# Designing a minibinder for a Paracoccaceae SGNH/GDSL hydrolase family protein

Target sequence: MSAKPDLLILGDSHAIALKQGADLLGLPAEELQFSGAGWHDQRFALGENGLEVRGIPRAAGQLRALREKLGVADVFASGIPVLTTVGFHLGRLVPPFGWNGHQVQEEDAAGITEGLTASRAFAKEYVQHYRRRHFRLLRRLARLTTLIVVVPPRVHDRPNYDSFQHIIVEDLRGVGLTVYDPAEDLAGEDGFLPDNLMAEDGIHATAECGAMMIAAMREQGLLAA

Starting binder: MSKKVRFILIINPEGGKLSSKAIEKIVSLLKSFSKDVENIKKIGEESGDEEFVKRMLKLLRKKYELLLNNVLKKYGEKASITLKIVKVKR

The two are predicted to dock like this:
């Protein structure tokens, strides 16, 4: 229990599969899981003593417990690689005013029949504006340690979510962040994970999928073997 | 019974980013646009007057296209906005 873990896993509910996957692989990992809304509401920032949490006592308690368990003041400055799912809370990003889709590359318009459709140029500016603080947080973490941003699985019947997710991935890679996207690796030609890698809710990956993602990241040299 | 319509917002930037203030005003106007579209459709449903809805949506498109481009001019943006009405089946 006193040894440093091989991984830190930081994020929302999608971080659970990564932690469970690490457990299946016998890979020591610690998880900091907070609600996606908390990440969106800017309750988390990097300060002089690492990650800081404001106004969420449970999250602040989890962070304090982790510092004590590891015997360090700044968990993220200790050389432990980080997997994160932060930045993909799409339910908060997609506009609430009848923006049922946008034509990112025009090919992504399937299933959009009514409402407002925006050009890719505007959608990109919109995402950059509303995600700029998350991008700053992730870039600061990446300067402290190895950081991999793990993309959540695509969800059926949410075509406008796919367009925003694609833009976020492009933006993250465009600023030099490492991104692992299971849709590029473990999905079929349609970009969806096989049913056996998805939980019954159709939203979250299974523990087995988490193990496959971590193994793939190690095979690709994104994480140390 | 009436055909559904789609509005297409096209921004043609001349290689630059939109400012944060311009984006926020555009989003605010799109919220207002959506409310006005809802109100026009509600009036049309209550009256059964589909020609009224058609006329009012065309006027609304023209109004909001102008308002959106005025935001771009106000913040000195090198972009233009086109707002189109497209009828879709179903």
């Amino acid at each position: 229990m006193s040894a440093k873990p091989d991984l830190l896993i930081l994020g929302d509910s999608h971080a659970i599969a990564l932690k469970q996957g690490a457990d299946l692989l016998g890979l020591p990992a610690e998880e900091l899981q907070f609600s996606g809304a908390g990440w969106h509401d800017q309750r988390f920032a990097l300060g002089e003593n690492g990650l800081e949490v404001r106004g969420i006592p449970r999250a602040a308690g989890q962070l304090r417990a982790l510092r004590e368990k590891l015997g360090v003041a700044d968990v993220f400055a200790s050389g432990i690689p980080v997997l994160t799912t932060v930045g993909f809370h799409l339910g908060r990003l997609v506009p609430p005013f009848g923006w049922n889709g946008h034509q990112v590359q025009e090919e992504d318009a399937a299933g959009i029949t009514e409402g407002l459709t925006a050009s890719r140029a505007f959608a990109k500016e919109y995402v950059q504006h509303y995600r700029r603080r998350h991008f700053r947080l992730l870039r600061r973490l990446a300067r402290l340690t190895t950081l991999i941003v793990v993309v959540p699985p695509r969800v059926h019947d949410r075509p406008n979510y796919d367009s925003f997710q694609h833009i976020i991935v492009e933006d993250l890679r465009g600023v030099g962040l490492t991104v692992y996207d299971p849709a590029e690796d473990l999905a079929g030609e349609d970009g969806f994970l096989p049913d056996n890698l998805m939980a019954e809710d159709g939203i979250h990956a299974t523990a087995e999928c988490g193990a496959m993602m971590i193994a793939a990241m190690r095979e690709q040299g994104l994480l140390a073997a | 019974m009436s055909k559904k319509v789609r509005f297409i917002l096209i921004i043609n930037p001349e290689g630059g980013k939109l400012s944060s203030k311009a984006i926020e005003k555009i989003v605010s106007l799109l919220k207002s646009f959506s409310k006005d579209v809802e109100n026009i459709k509600k009036i049309g449903e209550e009256s059964g007057d589909e020609e009224f809805v058609k006329r009012m949506l065309k006027l609304l498109r023209k109004k909001y296209e102008l308002l959106l481009n005025n935001v771009l001019k106000k913040y000195g943006e090198k972009a233009s906005i086109t707002l189109k009405i497209v009828k879709v089946k179903r």

Every structure and outcome here is a computer prediction, with nothing measured in the lab.

## 1. V5H and L30M

V5H with L30M is predicted to be harmful, so the starting design remains the parent (the best design so far). On the binder's first strand, His5 adds a backbone hydrogen bond to target Gly115. On its first helix, Met30 keeps target Leu116 but trades Phe97 for Trp99. Binder Ser34 also loses its packing against Phe97, so poorer coverage of that ring may be the cost.

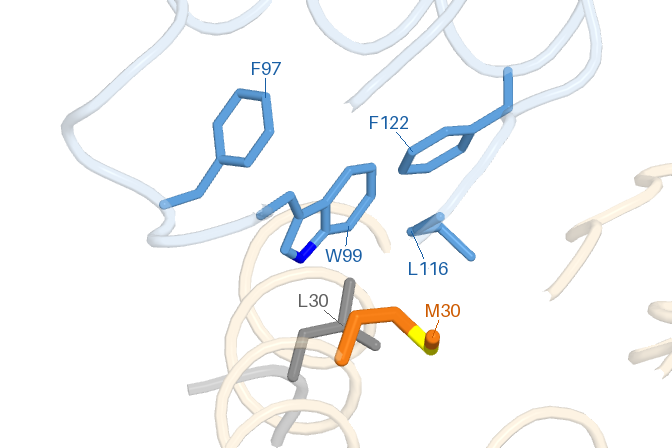
L30M near Phe97, Trp99 and Leu116, with the old side chain gray, the new one orange and target residues blue. Dashes in these pictures mark polar contacts in a single prediction; the text counts only contacts that most of the models share.

## 2. V5F and L30V

Pairing V5F with L30V is expected to reduce affinity sharply. The model cannot place this variant reliably, leaving no new contacts to interpret. Valine may be too short to reach target Phe97 and Leu116 as leucine does, but Phe5 could also be responsible.

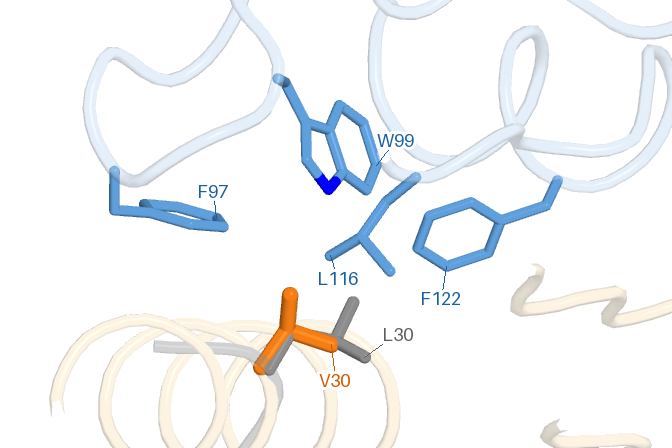
L30V with target Phe97, Trp99 and Leu116.

## 3. I11F and I23M

With I11F and I23M, the binder is predicted to bind more tightly, and this becomes the parent. Binder Phe11, on the first strand, keeps the backbone hydrogen bond to target Ser119 and extends its packing from Phe122 to Ala121 and Glu125. Binder Met23, on the first helix, adds target Phe122 and Tyr126 to Glu125 and His129. A broad ring and a flexible chain plausibly cover this aromatic-rich helix better than two isoleucines, though their shares cannot be separated.

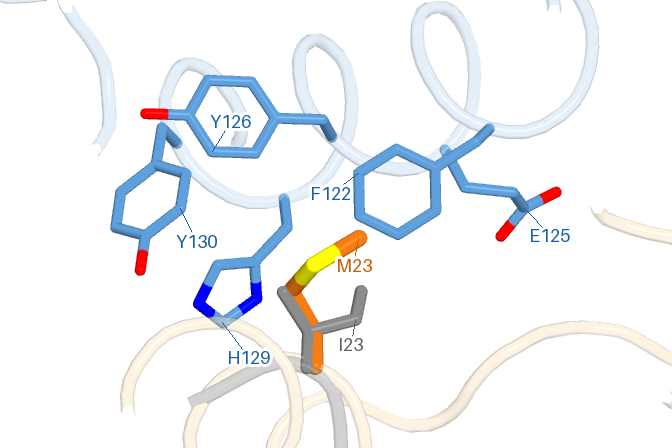
I23M beside target Phe122, Glu125, Tyr126 and His129.

## 4. R6K and E24D

R6K plus E24D is predicted to be harmless but no improvement, and the parent stays. Binder Lys6 still touches target Ile112 but loses arginine's contact with Glu114 and hydrogen bond to Gln105. On the helix, binder Asp24 hydrogen-bonds to target Tyr130 as well as His129. Both substitutions conserve charge, and their effects may be small or may cancel.

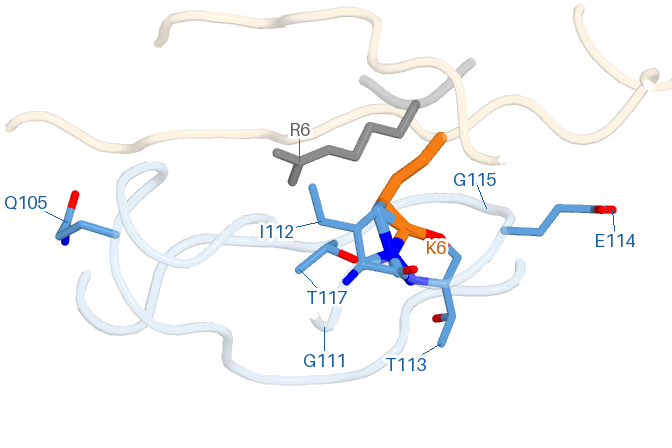
R6K near target Gln105, Ile112 and Glu114.

## 5. F7K and E24Y

The variant carrying F7K and E24Y is far less likely to bind, by the model. No dependable binding arrangement emerges, so any explanation is tentative. Lysine puts a charge on the binder strand that pairs with target Gly115 and Thr117, next to hydrophobic Leu116, while tyrosine replaces the carboxylate that hydrogen-bonds to target His129.

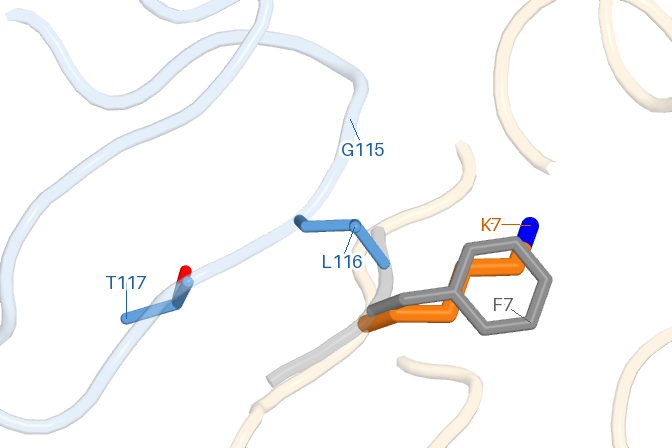
F7K alongside target Gly115, Leu116 and Thr117.

## 6. R6E and F7L

R6E and F7L together are expected to leave affinity about the same, and neither is kept. Binder Glu6 retains target Ile112 and hydrogen-bonds to Thr117 instead of Gln105. Binder Leu7 loses the backbone bond to target Gly115, keeps the one to Thr117 and rests against Leu116. Position 6 apparently does not need a positive charge in this combination.

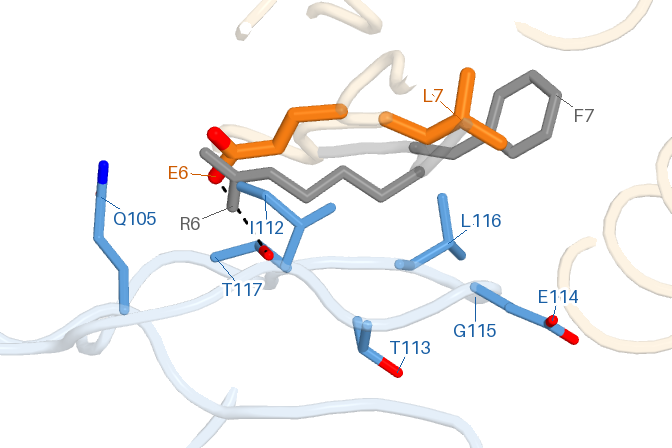
R6E and F7L with target Gln105, Ile112, Leu116 and Thr117.

## 7. L18I and S34D

Combining L18I and S34D is predicted to be helpful, and both carry forward. In the loop before the binder's first helix, Ile18 repeats leucine's contacts with target Phe122 and Glu125. Binder Asp34 hydrogen-bonds to target His102, whereas the parent's serine has no stable partner. Binder Val27 and Lys31 also pick up target Pro96, while Leu30 loses Leu116. The new bond could explain the gain, but so could a subtly reseated helix.

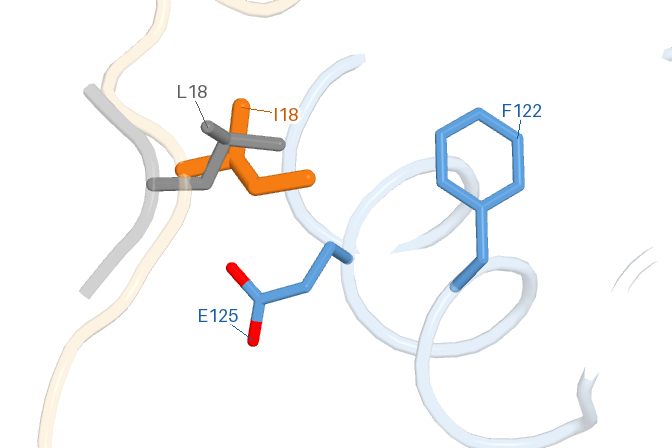
L18I against target Phe122 and Glu125.

## 8. L9I and F33W

No real change in affinity is predicted for L9I with F33W, so the parent stands. Binder Ile9 preserves the strand's backbone bonds to target Thr117 and Ser119 and adds Ala118 to its packing against Leu116 and Phe122. On the helix, binder Trp33 reaches target His102 as well as Leu116. The extra contacts bring no net benefit.

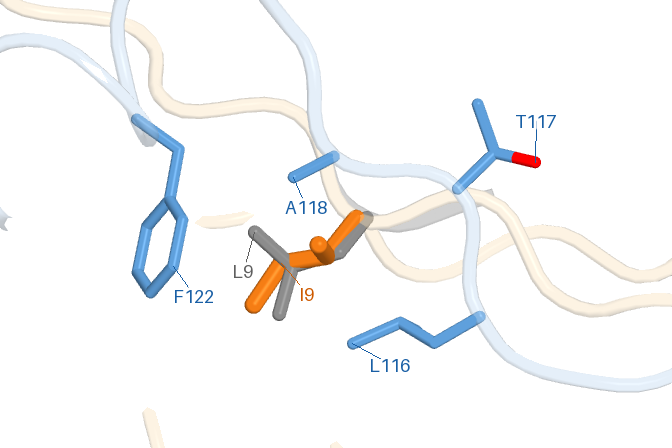
L9I among target Leu116, Thr117, Ala118 and Phe122.

## 9. I8F and L9Y

I8F and L9Y give a variant predicted to bind much more weakly. Binder Phe8 now leans on target Gln105 and Thr117, which isoleucine only grazes. Binder Tyr9 keeps the strand pairing and hydrogen-bonds to target His102, but binder Asp34 loses its own bond to that histidine and Leu30 loses target Phe97. The larger ring at position 9 may crowd the binder's helix out of place.

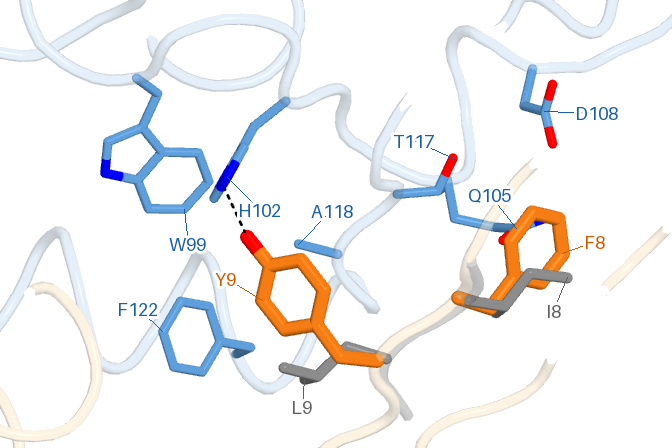
L9Y and I8F near target His102, Gln105, Thr117 and Phe122.

## 10. F11S and I18Y

A large drop in affinity is expected from F11S with I18Y. Binder Ser11 retains the backbone bond to target Ser119 and contact with Phe122, but no longer covers Ala121 or Glu125. Binder Tyr18 meets the same partners as isoleucine, while nearby Ser20 switches its hydrogen bond from target His129 to Arg132. Lost hydrophobic cover and added loop bulk are both plausible causes.

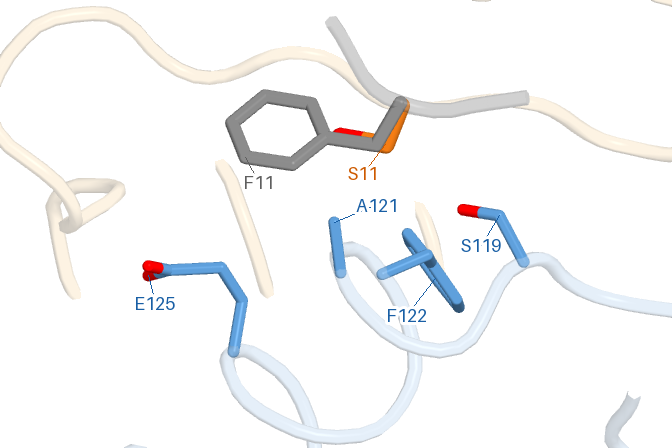
F11S beside target Ser119, Ala121, Phe122 and Glu125.

## 11. R6W and I18F

The model predicts R6W with I18F to be very harmful. Binder Trp6 spreads across target Ala109, Ile112, Glu114 and Gly115, a loop the parent's arginine only skims. Binder Phe18 still meets target Phe122 and Glu125 but loses the backbone bond to Glu125, and binder Ser20 loses its bond to His129. As with tyrosine, a ring at position 18 may disturb the start of the helix.

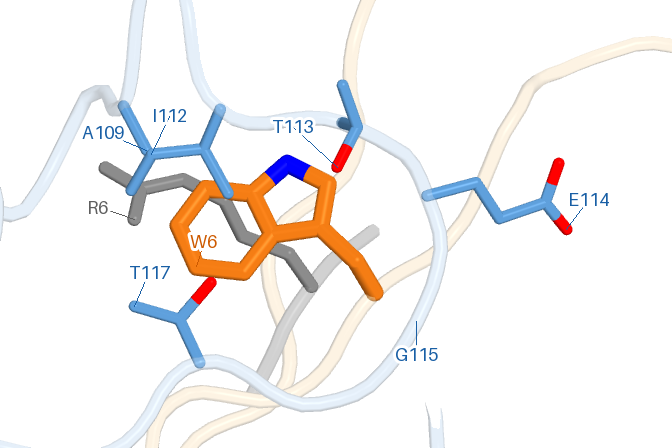
R6W with target Ala109, Ile112, Glu114 and Gly115.

## 12. F7W and V27L

F7W with V27L is expected to enhance affinity, making this variant the new parent. Binder Trp7 keeps the backbone bonds to target Gly115 and Thr117 and lies over Gly115 as well as Leu116. Glycine's lack of a side chain may leave room for the larger ring. On the helix, binder Leu27 gives up target Pro96, keeps Tyr126 and gains Phe97 and Tyr130, suggesting that it fills this aromatic cluster better than valine. Either substitution, or both, could supply the gain.

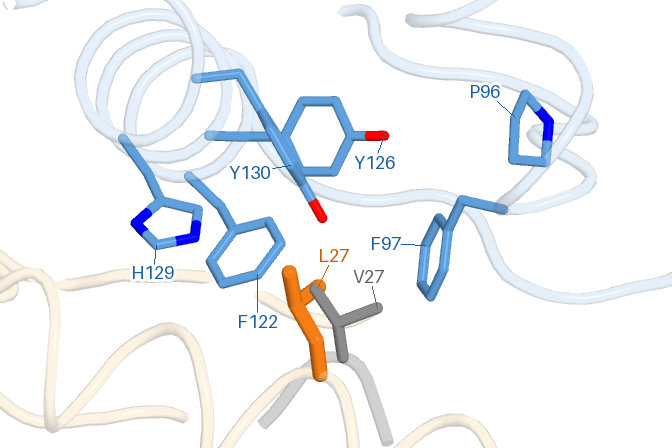
V27L among target Pro96, Phe97, Tyr126 and Tyr130.

## 13. V5Y and L27Y

Introducing V5Y and L27Y makes the binder much less likely to bind, by the model. Binder Tyr5 hardly meets the target, and Trp7 loses its packing over target Gly115. Binder Tyr27 keeps target Phe97 and Tyr126 but exchanges Tyr130 for Pro95. Tyrosine may be too large and polar for the space leucine occupies.

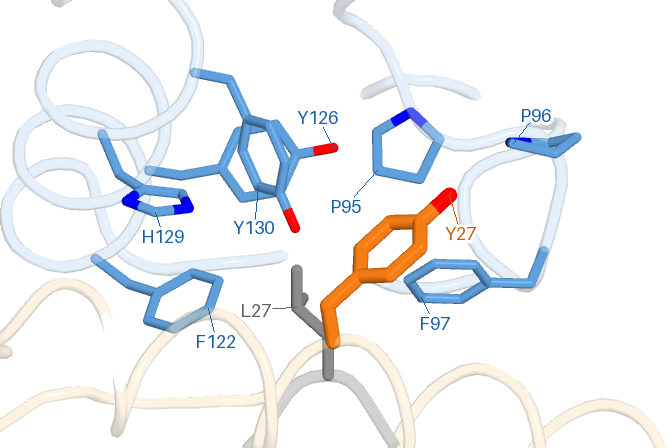
L27Y near target Pro95, Phe97, Tyr126 and Tyr130.

## 14. W7F and I18L

W7F and I18L restore two starting residues, and the variant is predicted to bind more weakly. Binder Phe7 maintains the strand pairing but loses tryptophan's packing against target Gly115 and Leu116. Binder Leu18 has the same contacts as isoleucine. That points toward position 7, without excluding a subtler effect at 18.

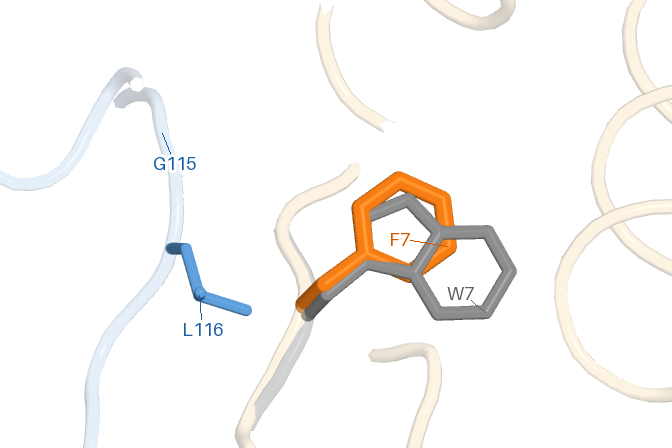
W7F next to target Gly115 and Leu116.

## 15. V5I and M23F

V5I plus M23F is expected to reduce affinity greatly, although binder Ile5 gains a backbone bond to target Gly115. Binder Phe23 touches target Phe122, Glu125, Tyr126 and His129, just as methionine does, but binder Ile18 and Ile26 both lose Phe122. The rigid ring may push its neighbours away from that target residue.

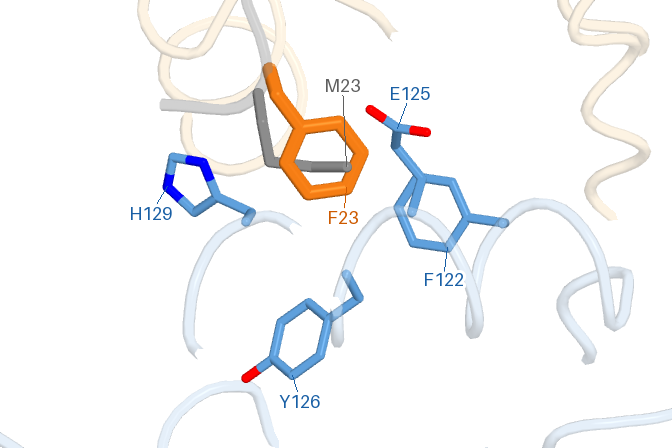
M23F against target Phe122, Glu125, Tyr126 and His129.

## 16. V5L and S20T

V5L with S20T is predicted to be harmful. Binder Leu5, like valine, only brushes the target. At the start of the helix, binder Thr20 touches target His129 but loses serine's hydrogen bonds to His129 and Arg132, and binder Glu24 also loses His129. Threonine's extra methyl group may prevent the hydroxyl from lining up.

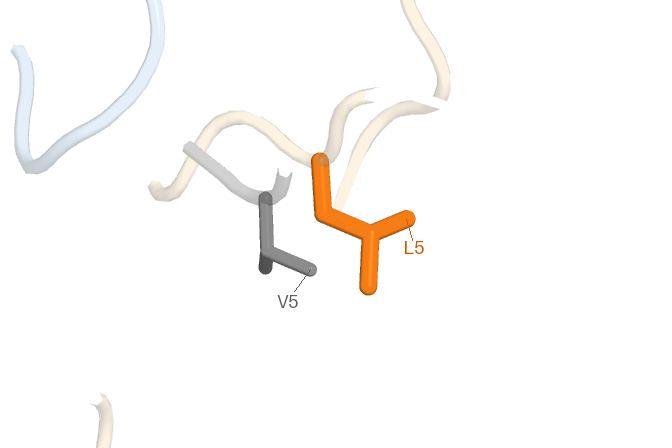
V5L, with no target residue close enough to be drawn.

## What the predictions favor

The best design is variant 12, which carries F7W, I11F, L18I, I23M, V27L and S34D. It is predicted to bind far more tightly than the starting design, with a confidently modelled interface.

Final binder: MSKKVRWILIFNPEGGKISSKAMEKILSLLKSFDKDVENIKKIGEESGDEEFVKRMLKLLRKKYELLLNNVLKKYGEKASITLKIVKVKR

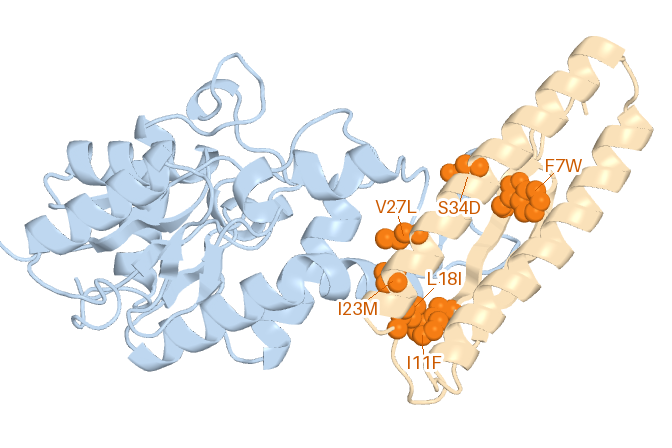
The final complex, with the target pale blue, the binder pale orange and side chains that differ from the start as orange spheres.

The predictions favor a binder strand whose positions 7, 9 and 11 make backbone hydrogen bonds to target Gly115, Thr117 and Ser119. Their preferred side chains are tryptophan at 7, leucine or isoleucine at 9, and phenylalanine at 11.

The binder's loop and helix do best with non-aromatic hydrophobic residues against the target's rings: Ile18, Met23 and Ile26 at target Phe122, Leu27 among target Phe97, Tyr126 and Tyr130, and Leu30 across target Phe97, Leu116 and Phe122. Around them, binder Ser20 hydrogen-bonds to target His129 and Arg132, and binder Lys41 forms a salt bridge with target Glu114. Binder Asp34 is retained, but its bond to target His102 is absent from the final model, so its role is uncertain.

Because substitutions come in pairs, the cautions are inferences. On the binder, the predictions argue against aromatic rings at 9, 18, 23 and 27, lysine at 7, smaller side chains at 11 or 30, and threonine at 20. Every variant that replaces Val5 also fares worse, so that peripheral position is best left alone.